# A minibinder against ComK, one swap at a time

The target was the competence protein ComK from Sporosarcina, possibly just one domain of it. The site ran along a helix, with basic loops nearby, a largely nonpolar middle and a polar far end.

Target sequence: MVNQQNLSSYIVTFHTFALLHGQHSNPYYTKVVENDRTFIVEKTPLEIMKDSCAHYRTNFDSIITSSKNDLKNRPKPPIMLTHLNNRPLLFFPLLSPTLHKNSWVAYHAVKDTHQCEDGVAVVLKNDTHMPLDTSLATVYRQMALSHILSQRFDNAQEELRSSYYMIMEPKNSDAPIS

Starting minibinder, 73 residues: SEERREYMRSAIARPEDFIVKLAAYIAEQRAERAANGISDDEGEDDEDSPVNLQKILDEVSSNNDRRKAFAAQ

Backbone model:
């Protein structure tokens, strides 16, 4: 028995490497690429991302606005849905995030990028090569924006952690002000 | 060992290696445009243009400098 079962819903996690839109026959599903498997979900990448934002107790439109505020209102902003152990769950879009043909790539999943004769590919954390229907310039841009968002997150977390130890565990903090 | 350290580095995205590749790409694109008589102002409304990529790369570098200054306090 072929046990290919399309899922009706999906929530992104750190297992998720990409949400790829349907290539040209059906835009109403997503090819989900995870570290160890690939499968079809009968929702668009945008629907999956909105469901994922709700699952993590936030809202997609709010996160887009927050990303734009951090990125000087640049279009196609990456989004951070949540974080664990100071590691952001962060995805970047290849097109405007509201377009049906948009795909999302996990920032944590990309190890390298390279130009190929018919487009660009990313080398994923599991060493597979994933071709993308976009340009090397776009992938570079989106990776750089993801890096900026990650820098700002790291800075905010460090400041919060410092205040926590100063107030909640003062014997572990540096007391002198220099 | 060195093999283990390289595996750990390659299993996690390395922004510094990516930034070096991005800088080289921008330089190549600007050189190609200059050779074809295309000014830096042309295509500024294209978010993927070399001029806009350079602005983003400059922002990455500025943030790194601010982080280094903060850590040195």
């Amino acid at each position: 028995m072929v046990n290919q079962q399309n899922l009706s819903s999906y929530i992104v996690t750190f297992h998720t490497f990409a949400l790829l839109h349907g290539q040209h026959s059906n835009p109403y599903y997503t090819k989900v690429v995870e570290n160890d498997r690939t499968f079809i979900v009968e929702k668009t990448p945008l629907e999956i991302m909105k469901d994922s934002c709700a699952h993590y107790r936030t809202n997609f439109d709010s996160i887009i606005t927050s990303s734009k505020n951090d990125l000087k209102n640049r279009p196609k902003p990456p989004i951070m849905l949540t974080h664990l152990n100071n590691r952001p769950l962060l995805f970047f879009p290849l097109l405007s995030p509201t377009l049906h043909k948009n795909s999302w790539v996990a920032y944590h999943a990309v190890k390298d990028t390279h130009q190929c004769e018919d487009g660009v590919a990313v080398v994923l954390k599991n060493d597979t090569h994933m071709p993308l229907d976009t340009s090397l310039a776009t992938v570079y841009r989106q990776m750089a924006l993801s890096h900026i968002l990650s820098q700002r997150f790291d800075n905010a977390q460090e400041e919060l952690r410092s205040s926590y130890y100063m107030i909640m565990e003062p014997k572990n903090s540096d007391a002198p002000i220099s | 060992s060195e093999e283990r350290r390289e595996y750990m580095r390659s299993a996690i995205a390395r922004p510094e290696d990516f930034i070096v590749k991005l800088a080289a790409y921008i330089a190549e694109q600007r050189a190609e445009r200059a050779a074809n008589g295309i000014s830096d102002d042309e295509g500024e409304d294209d978010e993927d243009s070399p001029v806009n990529l350079q602005k983003i790369l400059d922002e990455v570098s500025s943030n790194n400098d601010r982080r280094k200054a903060f850590a040195a306090q």

The binder met this site with two helices and their connecting loop. Each step compared one swap with the incumbent, the best design so far. All structures and binding effects were predicted from modelled interfaces, and none was measured.

## Along the first helix

The first step, Tyr25Trp, enlarged a binder ring that rested against the target's Leu136, Ala137 and Tyr140. For this binder, the swap was predicted to be binding-neutral, and it was not kept. Tryptophan touched the same residues, suggesting that tyrosine already covered the useful surface.

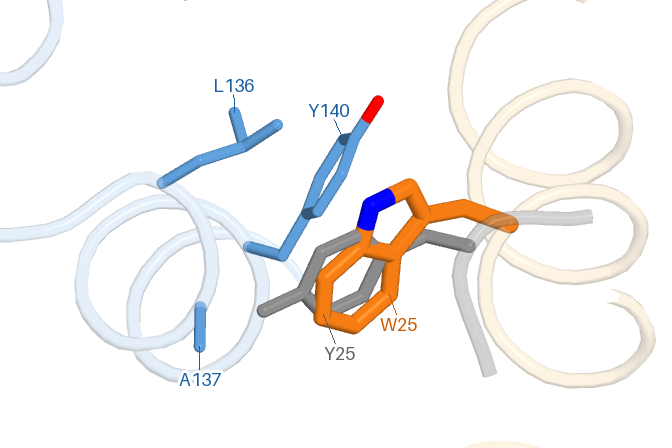
Tyr25Trp, with the old side chain in gray, the new one in orange and the target's Leu136, Ala137 and Tyr140 in blue. In every panel, a dashed line is a polar contact in that particular model; the discussion ignores those that don't recur across predictions.

Leu22Arg put a charge where the binder's leucine leaned on target Tyr140. With it introduced, predicted binding weakened greatly, so leucine stayed. Arginine still reached Tyr140 and added target Ala144, but binder Lys21 no longer lay against Tyr140. The likely cost was holding a charged group, partly shielded from water, against a nonpolar patch.

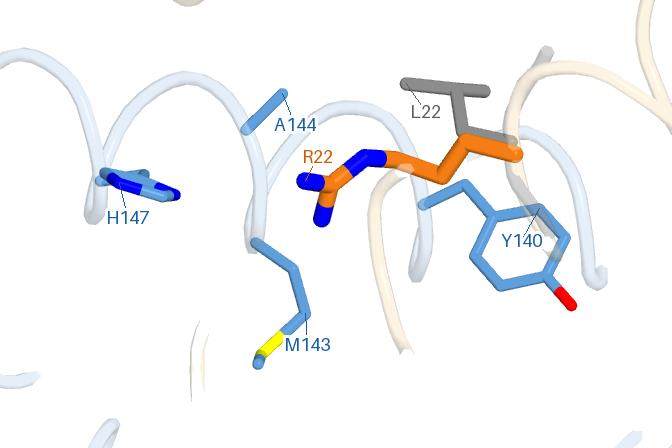
Leu22Arg beside the target's Tyr140, Met143, Ala144 and His147.

Tyr25Ser removed the binder ring that covered target Leu136, Ala137 and Tyr140. The prediction was that binding would be compromised, and tyrosine remained. Serine only grazed Ala137 and Tyr140, while binder Asp48 and Val60 also lost contacts. Since tryptophan had been tolerated, this position probably needed a broad side chain to span the patch.

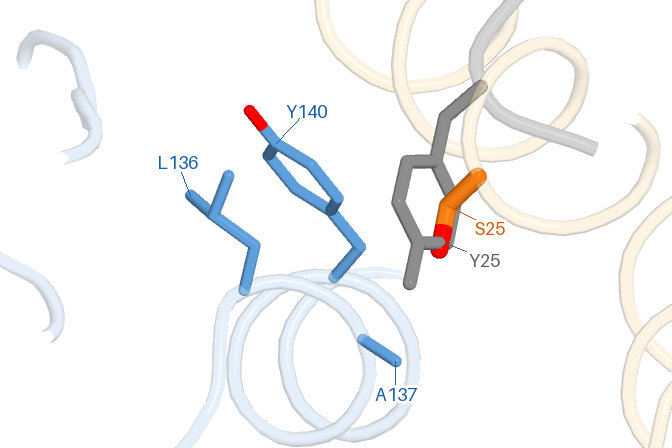
Tyr25Ser with the target's Leu136, Ala137 and Tyr140.

Gln29Glu added a negative charge at a binder position with no consistent target contact. The swap was computed to be neutral and was set aside. Glutamate found no partner either, which may explain the result, although the binder shifted and its Glu59 sat less snugly against target Lys72.

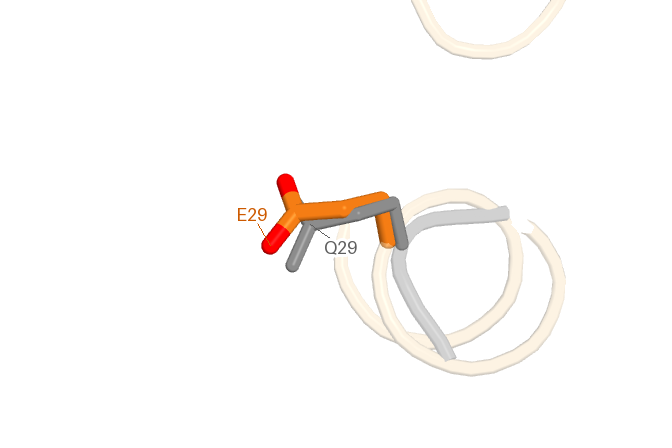
Gln29Glu, with no target residue near enough to draw.

Arg14Tyr replaced another binder residue that had, at this stage, no lasting hold on the target. With tyrosine introduced, modelled binding stayed about the same, and the starting design remained the incumbent. The binder moved, but the ring apparently found no surface to settle on.

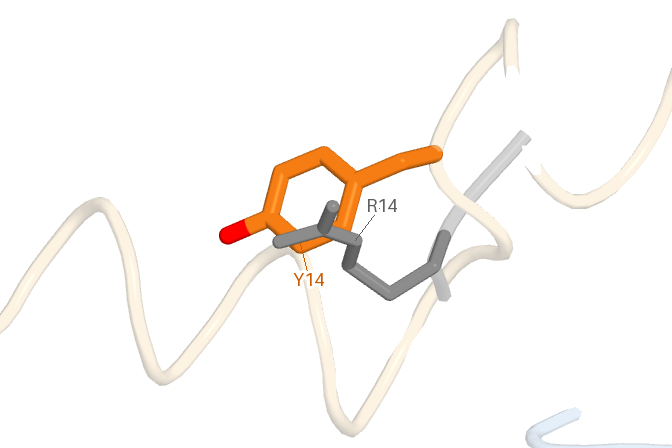
Arg14Tyr, with no target residue within drawing range.

## The connecting loop and the helices on either side

Asp48Leu changed a binder loop residue that touched target Ala137 and Thr138 and hydrogen-bonded to the latter. The prediction was that binding would improve, and this variant became the incumbent.

Leucine gave up the hydrogen bond and lay against target Ala137 and Arg141. The binder also repositioned, bringing its Phe18 onto target His147 and its Val60 onto target Ala144, while its Ile56 and Asn64 lost contacts. A nonpolar side chain plausibly suited alanine and the hydrocarbon stem of arginine, though the new seating may have mattered as much.

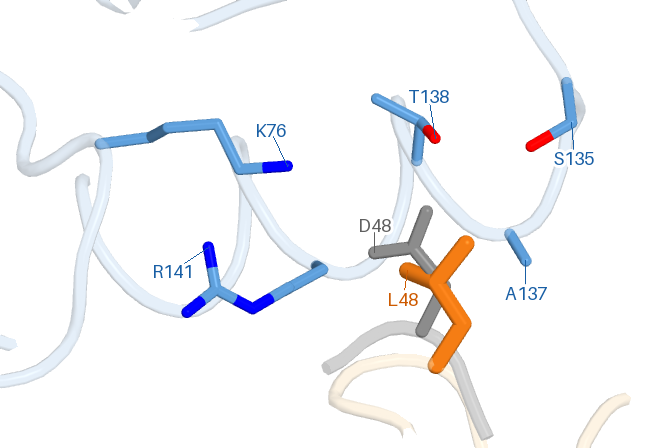
Asp48Leu among the target's Lys76, Ser135, Ala137, Thr138 and Arg141.

On the binder's second helix, Asn63Thr altered a residue that sat against target Gln151. For this binder, the swap was predicted to be neutral, and it was not carried forward. Threonine kept that contact, perhaps all the position required. Elsewhere, binder Ile56 regained target Arg141, while binder Val60 lost its contacts with target His147 and Gln151.

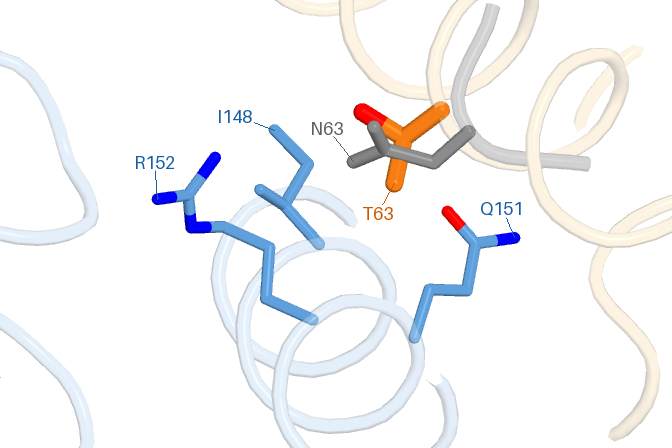
Asn63Thr near the target's Ile148, Gln151 and Arg152.

Ile12His returned to the first helix. In the incumbent, this isoleucine nestled against target Val110, Asp112, Thr113 and Met143, and its backbone hydrogen-bonded to target Lys111 and His147. Once histidine was introduced, predicted binding weakened, so isoleucine stayed. Histidine made no steady contact, and binder Phe18 slipped off target His147. A flat, more polar ring probably fitted poorly where a branched hydrocarbon had sat.

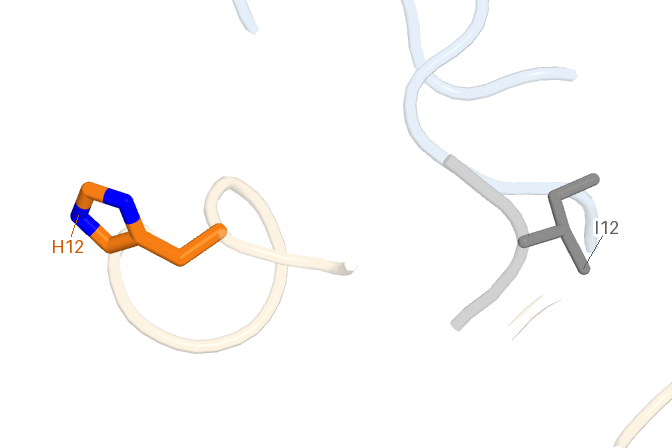
Ile12His, with the old binder overlaid on the new pose and no target residue close enough to draw.

## Facing the basic patch

Glu47Gln removed the charge from a binder loop residue that formed salt bridges with target Lys76 and Arg141. The modelling suggested that binding would be essentially untouched, and glutamate was retained. Glutamine touched target Pro75 and Arg141 and hydrogen-bonded to the arginine, which may have offset the lost charge pairing.

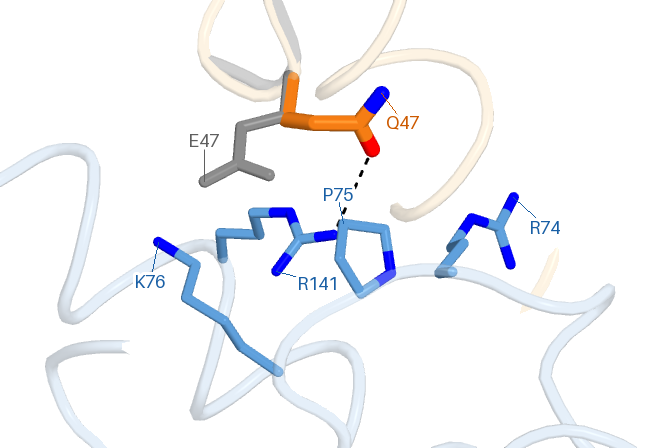
Glu47Gln with the target's Arg74, Pro75, Lys76 and Arg141.

Glu47Asp kept the charge but shortened the side chain that bridged target Lys76 and Arg141. This swap was also predicted to be binding-neutral, leaving the incumbent in place. Aspartate paired with Arg141 but no longer reached Lys76. Both variants suggested that the lysine bridge added little, as is common for salt bridges exposed to water.

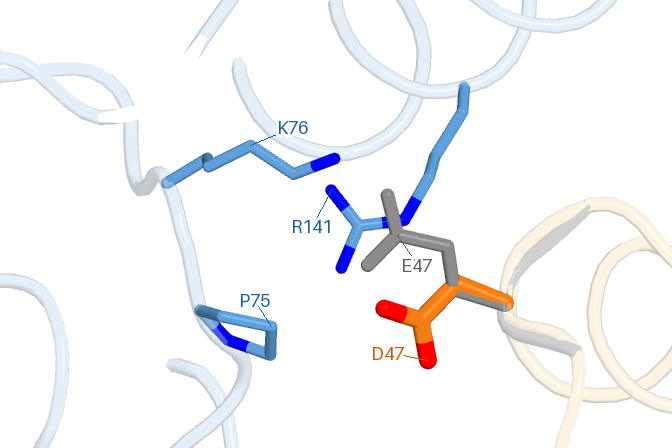
Glu47Asp beside the target's Pro75, Lys76 and Arg141.

## Toward the polar end of the target helix

Pro15Ser replaced a proline in the binder's first helix that rested on target His147. With serine introduced, predicted binding improved, and the new incumbent carried both Ser15 and Leu48.

Serine hydrogen-bonded to target His147 and Gln151, which proline's side chain could not do. Binder Tyr7 and Met8 also settled against target Asp154, and binder Asn63 gained a backbone hydrogen bond with target Asn155. The hydroxyl probably suited its polar neighbours, though removing a rigid proline may also have let the helix lie closer.

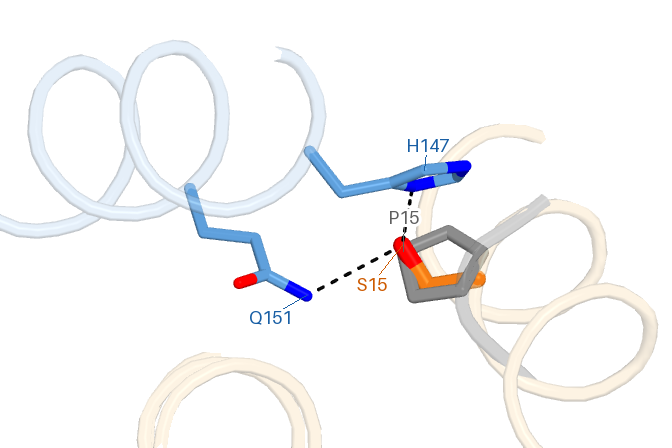
Pro15Ser with the target's His147 and Gln151.

Late in the binder's second helix, Phe70Asn exchanged a ring lying across target Asn155, Glu158 and Glu159 for a small amide. Binding was expected to be largely unaffected, and the swap was not adopted. Asparagine hydrogen-bonded to Asn155 and still touched Glu158, while binder Tyr7 let go of target Asp154. On such a polar surface, a hydrogen bond may have been a fair trade for coverage.

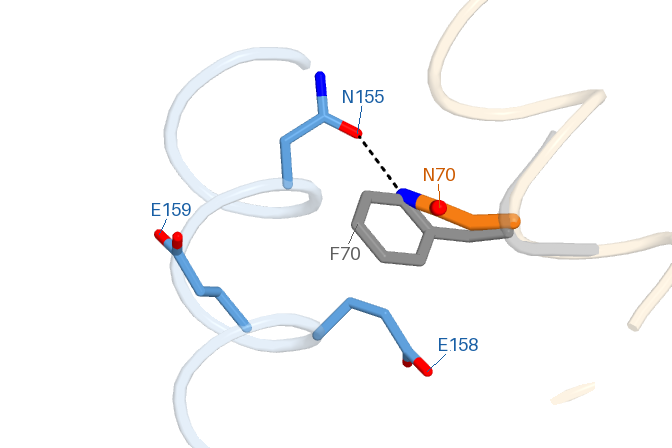
Phe70Asn alongside the target's Asn155, Glu158 and Glu159.

Asn63Ser shortened the binder residue that touched target Gln151 and now had a backbone hydrogen bond with target Asn155. For this binder, the swap was computed to be neutral, so asparagine stayed. Serine preserved both contacts and added a hydrogen bond to Gln151. Taken with threonine, this suggested that small polar residues were interchangeable here.

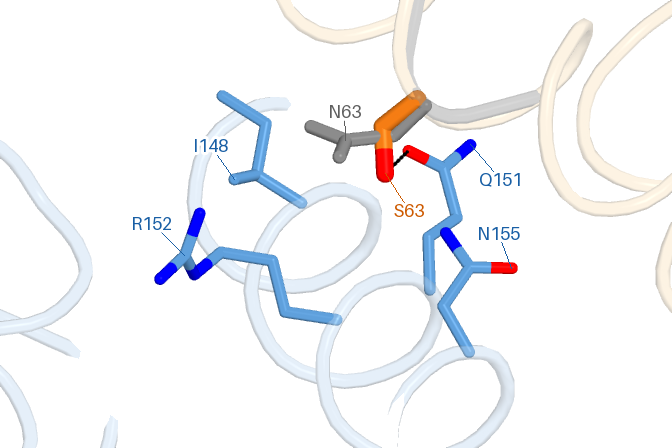
Asn63Ser among the target's Ile148, Gln151, Arg152 and Asn155.

## The outer ends of the binder's helices

Arg5Ala trimmed a side chain near the binder's start that had no regular partner on the target. With alanine introduced, predicted binding stayed about the same, and the incumbent stood. Alanine made no lasting contact either, so the arginine had probably contributed little to the interface.

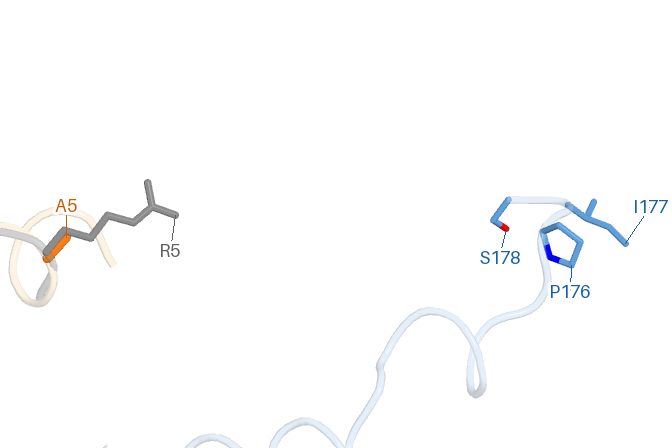
Arg5Ala with the target's Pro176, Ile177 and Ser178.

Phe70Ile put a branched hydrocarbon in place of the binder ring that covered target Asn155, Glu158 and Glu159. The prediction was that binding would hardly change, and phenylalanine was retained. Isoleucine touched Asn155 and Glu158, while binder Asn63 and Arg67 lost their backbone hydrogen bonds with Asn155. As with asparagine, the aromatic ring appeared dispensable.

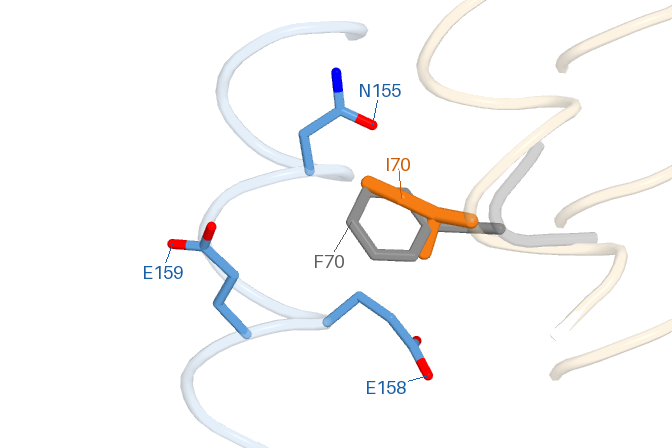
Phe70Ile beside the target's Asn155, Glu158 and Glu159.

## The interface as a whole

The best design in the series combined Asp48Leu and Pro15Ser. It ranked far above the start in predicted binding, and its interface was modelled with confidence.

Final sequence: SEERREYMRSAIARSEDFIVKLAAYIAEQRAERAANGISDDEGEDDELSPVNLQKILDEVSSNNDRRKAFAAQ

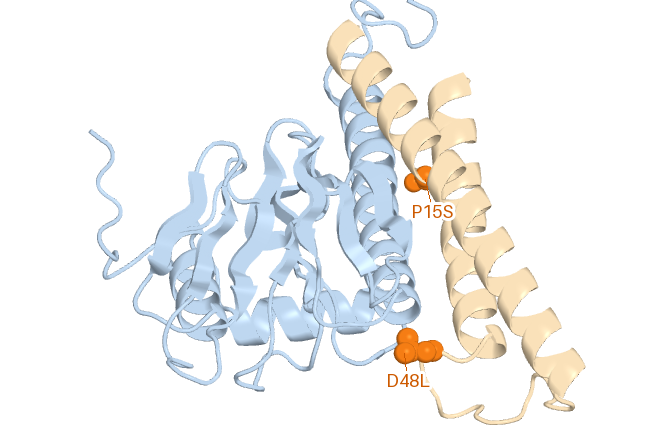
The whole final complex, with the target in pale blue, the binder in pale orange and the side chains from Pro15Ser and Asp48Leu as orange spheres.

The predictions favored a nonpolar core against the target helix from Leu136 to Ile148. On the binder, that meant leucine at 22 and a large aromatic at 25. Binder Phe18, Leu53, Ile56 and Val60 completed this surface, although they were never swapped. Isoleucine was preferred to histidine at binder position 12, but that comparison preceded Ser15, and Ile12 was not among the final contacts.

Around the core, the predictions favored leucine over aspartate at binder position 48, beside target Ala137 and Arg141, and a small hydrogen-bonding serine over proline at 15, facing target His147 and Gln151. There was more freedom elsewhere on the binder: 47 accepted either acid or glutamine, 63 accepted small polar residues, and 70 accepted polar and nonpolar ones. Swaps at 5, 14 and 29, all without steady contacts when tested, made little predicted difference.

The changes to avoid, by these predictions, were placing a charge like arginine at binder position 22 against target Tyr140, shrinking the binder's ring at 25 to a small polar group, and replacing its Ile12 with a polar ring.